# Fitting a minibinder to the helices of an HPt domain

How does one small protein hold a surface that is acidic at one end and greasy in the middle? The target, an HPt domain-containing protein from Pezizomycotina, presented that problem on its helices. Carboxylates are costly to pull out of water without a partner, while neighbouring aromatic and aliphatic side chains invite close cover. Every structure and binding effect described here was inferred by computation, and none was observed in an experiment.

The target sequence: MDDDEEEREFSKSIVFGFFEQAEQTFEEMKEALDKSDLAALASLGHFLKGSSATLGLTKVKDSCERIQHFGQKKDESGTVDEPDAAVCLKRIRETLKEVKEQYQEVEGVLRKFYA

The starting minibinder, 94 residues long: SPPHVELTAESLNRLESMLNNATTDDDVEAAIDLAAGMVDEGDENGQTPVRFFYRRLRRIKAEKDPGKKRAAIEDLIEKVKQLLALLKLKPANQ

Binder helix 3 ran along target D3, E6, E7, F10 and S13, while helix 4 reached across to target I14, F18, F47 and T54. A script chose the edits, applying each set to the best design so far, the incumbent.

## 1. R56T, K79Y, A85Y

Together, R56T, K79Y and A85Y were predicted to destabilize the complex severely. Binder R56 had formed salt bridges with target E6 and E7, K79 with E7, and A85 had rested against target T54. The variant could not be placed reliably, so lost charge pairing is only a plausible cause.

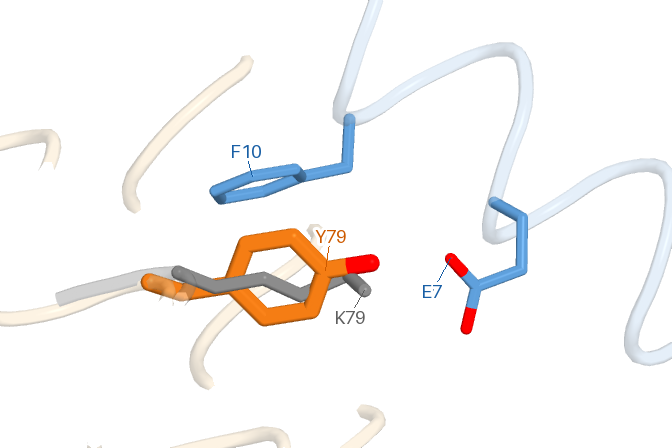
K79Y overlaid on the earlier pose near target E7 and F10, with the old side chain gray, the new one orange and target residues blue. The close-ups each come from a single predicted structure, whose polar contacts are dashed; the text counts only contacts that most of the models share.

## 2. Q82W, L89N, K90L

With Q82W, L89N and K90L, the modelled interaction became much weaker. The tryptophan kept target T54 and added F10, but the asparagine gave up leucine's contacts with target H46 and F47, and position 90 lost its faint touch. The pose shifted, perhaps because a short amide replaced leucine poorly beside an aromatic ring.

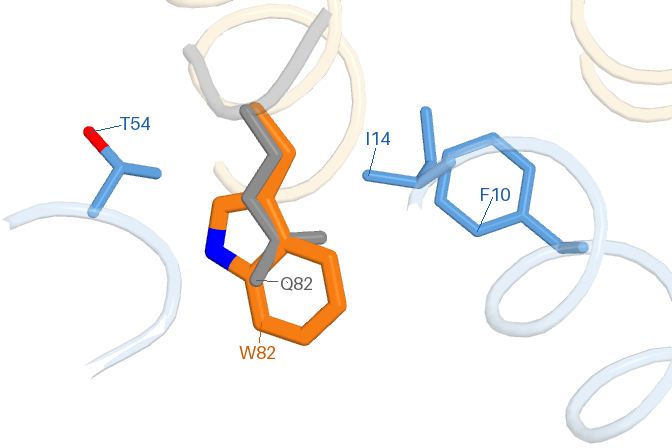
Q82W with target F10, I14 and T54.

## 3. Y54R, R59K, K88R

The variant carrying Y54R, R59K and K88R ranked far higher and became the incumbent. Binder K59 preserved the salt bridges to target D3 and E6, R88 grazed target F47, and R54 made no lasting contact. Elsewhere, binder N45 settled against target F16 and G17, and P49 reached I14. Added positive charge may have suited the acidic target, though the contacts single out no edit.

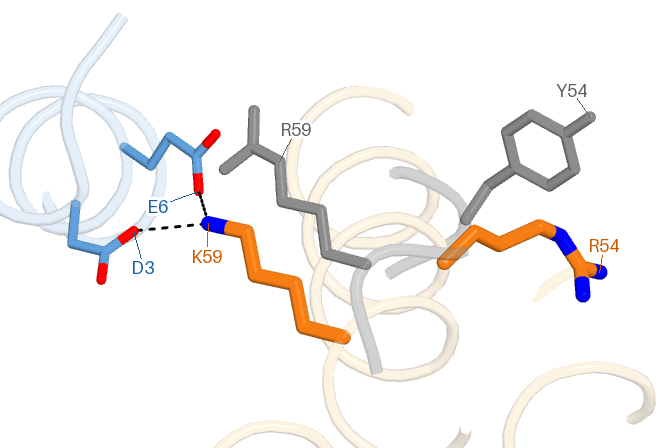
R59K and Y54R, shown with target D3 and E6.

## 4. R56D, Q94E

R56D and Q94E were strongly disfavored by the calculation, which found no trustworthy arrangement for the complex. Aspartate replaced the arginine that had paired with target E6 and E7, probably turning attraction into repulsion. The new terminal glutamate also introduced an acid where glutamine had brushed target E28.

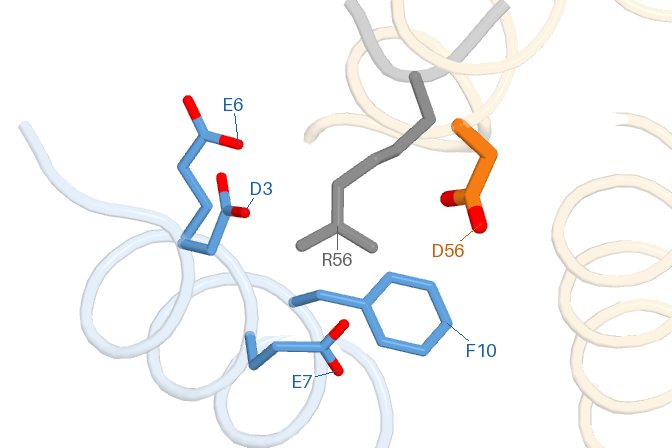
R56D superimposed on the earlier pose beside target D3, E6, E7 and F10.

## 5. F52I, L89Q

The pair F52I and L89Q scored below the incumbent. On helix 3, isoleucine kept target E6 and F10 but traded E7 for E9. On helix 4, glutamine retained target Q21 while losing F47 and L48, suggesting that a polar group covered that greasy patch less well. Binder K59 also lost its bridge to target E6.

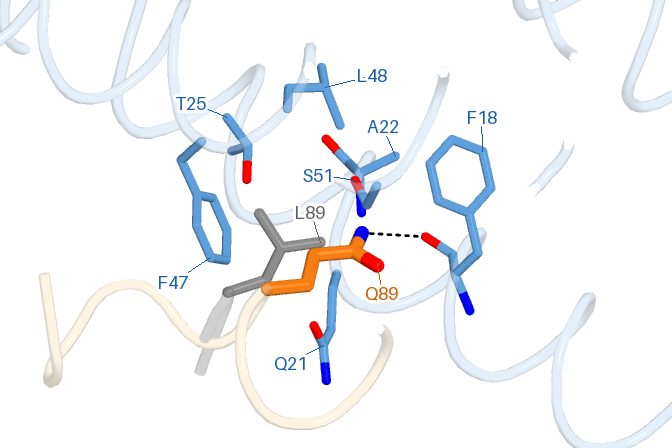
L89Q among target Q21, F47, L48 and their neighbours.

## 6. D75N, L86M

After D75N and L86M, the modelled interaction was weaker. Asparagine removed a negative charge near target E7, which should in principle help. However, binder L86 had lain across target I14, G17 and F18, and methionine kept only G17. That lost hydrophobic cover may have outweighed the relief.

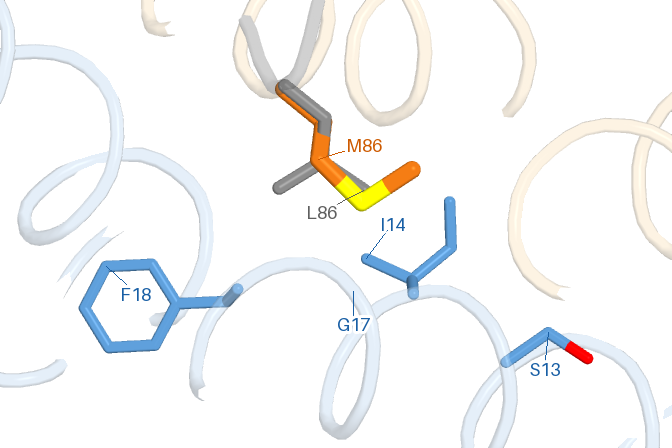
L86M beside target S13, I14, G17 and F18.

## 7. P49A, R54Y, K79H

Combining P49A, R54Y and K79H gave a variant that ranked far lower. Alanine kept target F10 but let go of S13 and I14, and position 54 stayed out of contact. Histidine, usually uncharged, offered target E7 a hydrogen bond in place of lysine's salt bridge. The loss of positive charge was one possible cause, though binder Q82 and L89 also shed contacts.

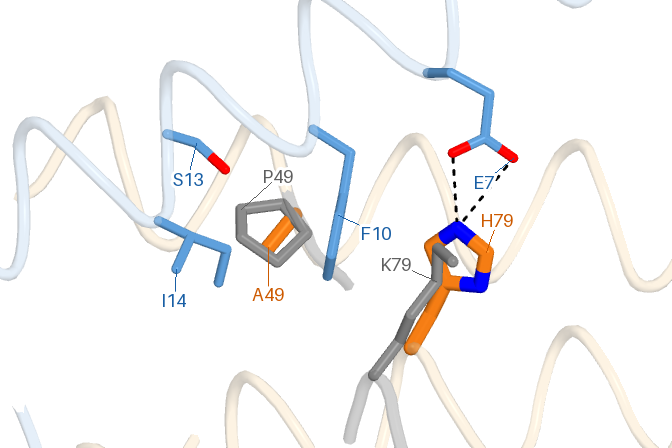
P49A and K79H with target E7, F10, S13 and I14.

## 8. L86R, N93Q

L86R with N93Q was predicted to destabilize the complex greatly. Arginine held target G17 but lost I14 and F18, nonpolar partners ill suited to a charge. Binder N93 had hydrogen-bonded to target Q21 and T25, including their backbone, whereas the longer glutamine merely skimmed F47. Either loss could have mattered.

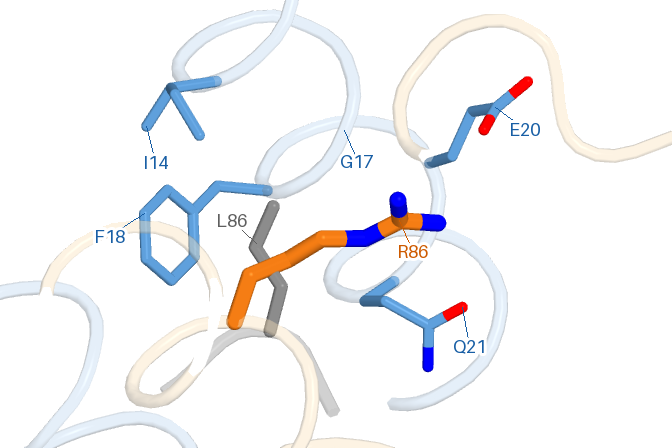
L86R near target I14, G17, F18, E20 and Q21.

## 9. F52W, Q82Y, L89A

The calculation heavily disfavored F52W, Q82Y and L89A. Tryptophan gained a hydrogen bond to the backbone of target E6 but left E7, and tyrosine kept glutamine's partners. Alanine still met target F47 but no longer Q21 or L48, so it probably left that patch underfilled.

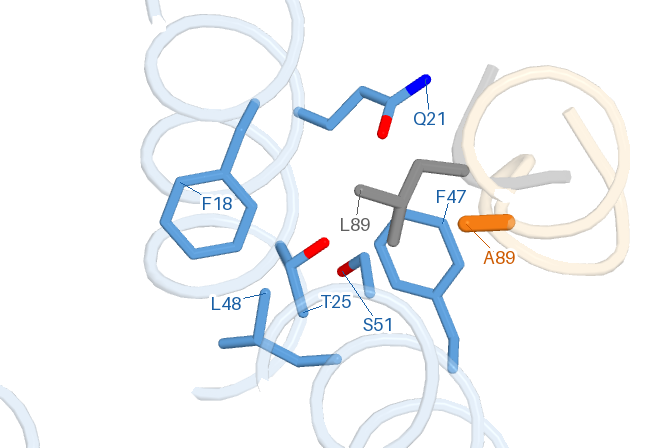
L89A facing target Q21, F47, L48 and nearby residues.

## 10. F52L, F53Y, K59H

With F52L, F53Y and K59H, the design scored far below the incumbent and had no dependable placement. Binder F52 and F53 had flanked target F10, and K59 had paired with target D3 and E6. Aromatic fit and charge were thus altered together, and their effects could not be separated.

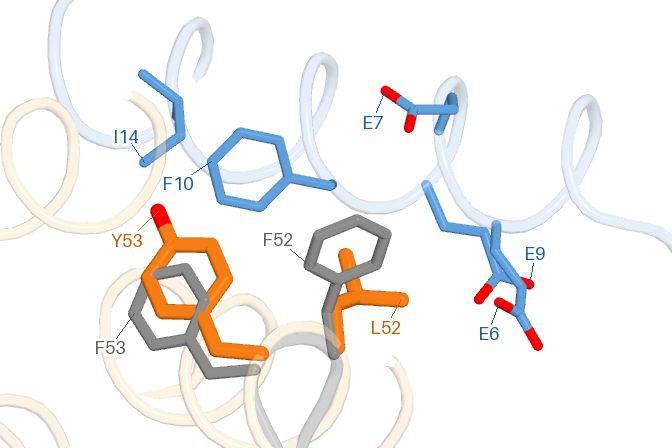
F52L and F53Y laid onto the earlier pose around target E6, E7, E9, F10 and I14.

## 11. R56Y, K59N, Q94Y

R56Y, K59N and Q94Y made the modelled interaction far weaker. Neutral side chains at binder positions 56 and 59 lost their links to target D3, E6 and E7. The binder took a different pose, with Y94 against target E105, V106 and V109, suggesting that the salt bridges had helped set its position.

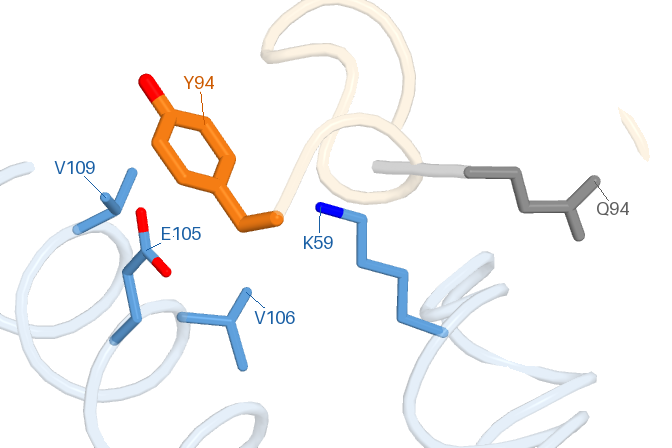
Q94Y near target K59, E105, V106 and V109, with the old binder laid onto the new pose.

## 12. R55Y, L86N, L89F

The set R55Y, L86N and L89F ranked much lower. Tyrosine still leaned on target E6, but without arginine's salt bridge. In a shifted pose, N86 only skirted target I14 and F18, and F89 hardly reached F47. Extra hydrophobic bulk at binder position 89 did not rescue this combination.

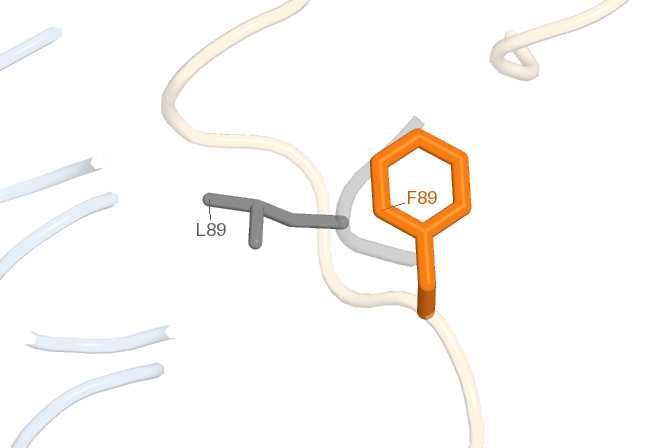
L89F with the old binder laid onto the new pose, where no target residue lies close enough to draw.

## 13. P49A, K90E

P49A and K90E were predicted to stabilize the complex, and both were carried forward. Alanine again kept only target F10, and E90 lost lysine's light touch on target Q21. Binder R88 gained a hydrogen bond to Q21 and N45 met target S13, while L89 lost its contacts. These trades do not clearly explain the gain, but P49A alone was probably not what hurt variant 7.

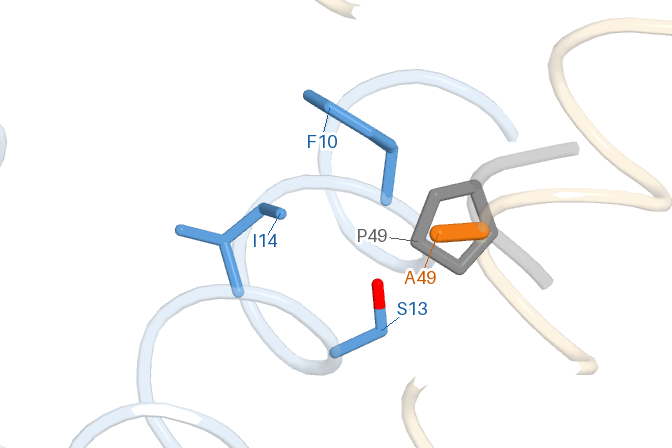
P49A beside target F10, S13 and I14.

## 14. E6P, T23E, K68A

The binder edits E6P, T23E and K68A scored far below the incumbent, leaving the pose uncertain. Positions 6 and 23 sat in loops and 68 in helix 4, and none had been in sustained contact with the target. The interface offers no explanation, though an effect on the binder's own fold is possible.

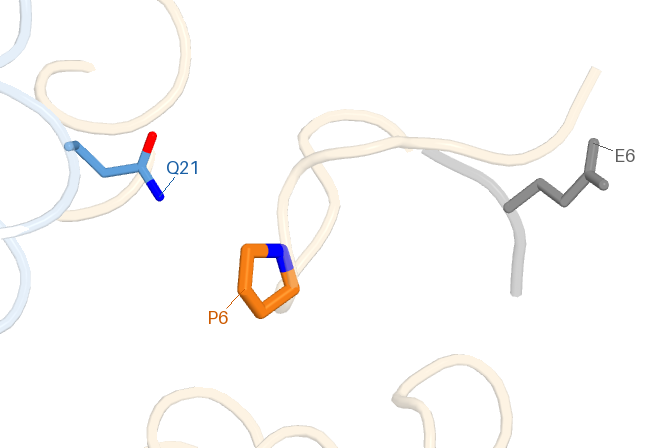
Binder E6P overlaid on the earlier pose, with target Q21.

## 15. F52M, R55Q, K59R

F52M, R55Q and K59R sharply weakened the modelled interaction. Methionine lost target E7 and F10, glutamine gave up salt bridges to target E6 and E9, and arginine held E6 but not D3. Binder L89 regained its contacts, but R88 lost target Q21 and E28. A looser grip by helix 3 is a reasonable reading.

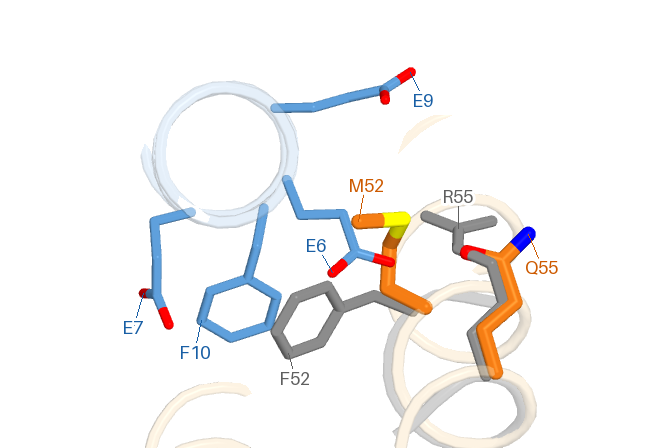
F52M and R55Q with target E6, E7, E9 and F10.

## 16. F52Y, G67E, P91K

The calculation favored F52Y, G67E and P91K, making this variant the incumbent. Tyrosine preserved the ring's contacts with target E6, E7 and F10 and added a hydrogen bond to E7. Binder E67 made no contact, and K91 gave up proline's touch on target E28. Binder A85 gained a backbone hydrogen bond to target S51 and L89 picked up Q21 and T25, although R56 lost target E6. The new hydroxyl is an appealing explanation, but it was never tried alone.

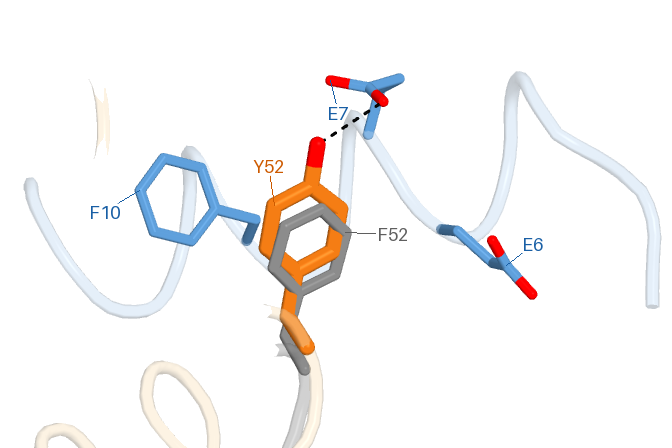
F52Y against target E6, E7 and F10.

## 17. A49S, L89M

A49S and L89M left the ranking essentially unchanged and were not kept. Serine stayed against target F10 and hydrogen-bonded to S13. Methionine retained target Q21, F47 and L48, exchanging T25 for F18, A22 and S51. A flexible hydrophobic chain seemed tolerable here, but wider contact brought no predicted gain.

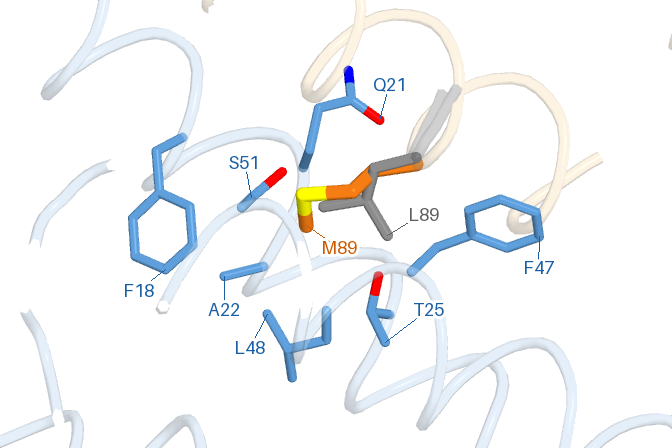
L89M amid target F18, Q21, A22, T25, F47, L48 and S51.

## 18. L57V, K68A, R88K

With L57V, K68A and R88K, the variant scored about level with the incumbent, which stayed. Binder positions 57 and 68 remained off the interface, and lysine lay against target F47 as arginine had. K68A was tolerated here, which suggests it was not the sole trouble in variant 14.

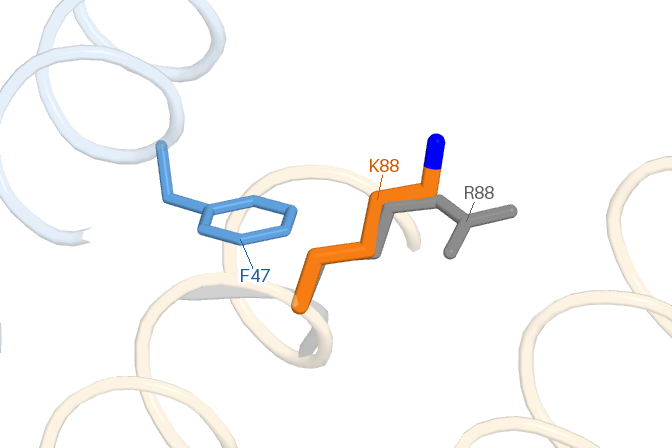
R88K next to target F47.

## What this target wants

The best design was variant 16, which ranked far above the start and had a confidently predicted interface. It carried P49A, F52Y, Y54R, R59K, G67E, K88R, K90E and P91K.

The final sequence: SPPHVELTAESLNRLESMLNNATTDDDVEAAIDLAAGMVDEGDENGQTAVRYFRRRLRKIKAEKDPEKKRAAIEDLIEKVKQLLALLRLEKANQ

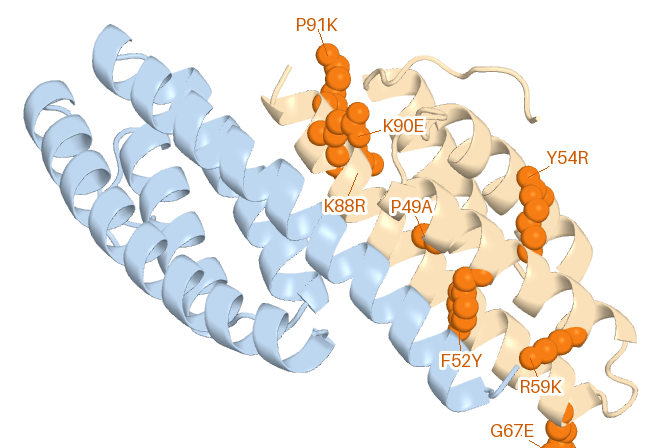
The whole final complex, with the target pale blue, the binder pale orange and side chains that differ from the start as orange spheres.

Because edits came in groups, each positional preference is an inference. The predictions favor positive side chains at binder positions 55, 56, 59 and 79, facing target D3, E6 and E7. Around target F10, they favor phenylalanine at binder position 53 and tyrosine or phenylalanine at 52, with room for a small residue at 49.

On helix 4, they favor leucine at 86 over target I14, G17 and F18, and leucine or methionine at 89 against target F47 and L48. Asparagine at binder position 93 supplied hydrogen bonds to target Q21 and T25, while 88 accepted arginine or lysine.

The calculations argue against neutralizing or reversing the binder's basic cluster, replacing L86 even with methionine, and putting a polar or very small side chain at 89.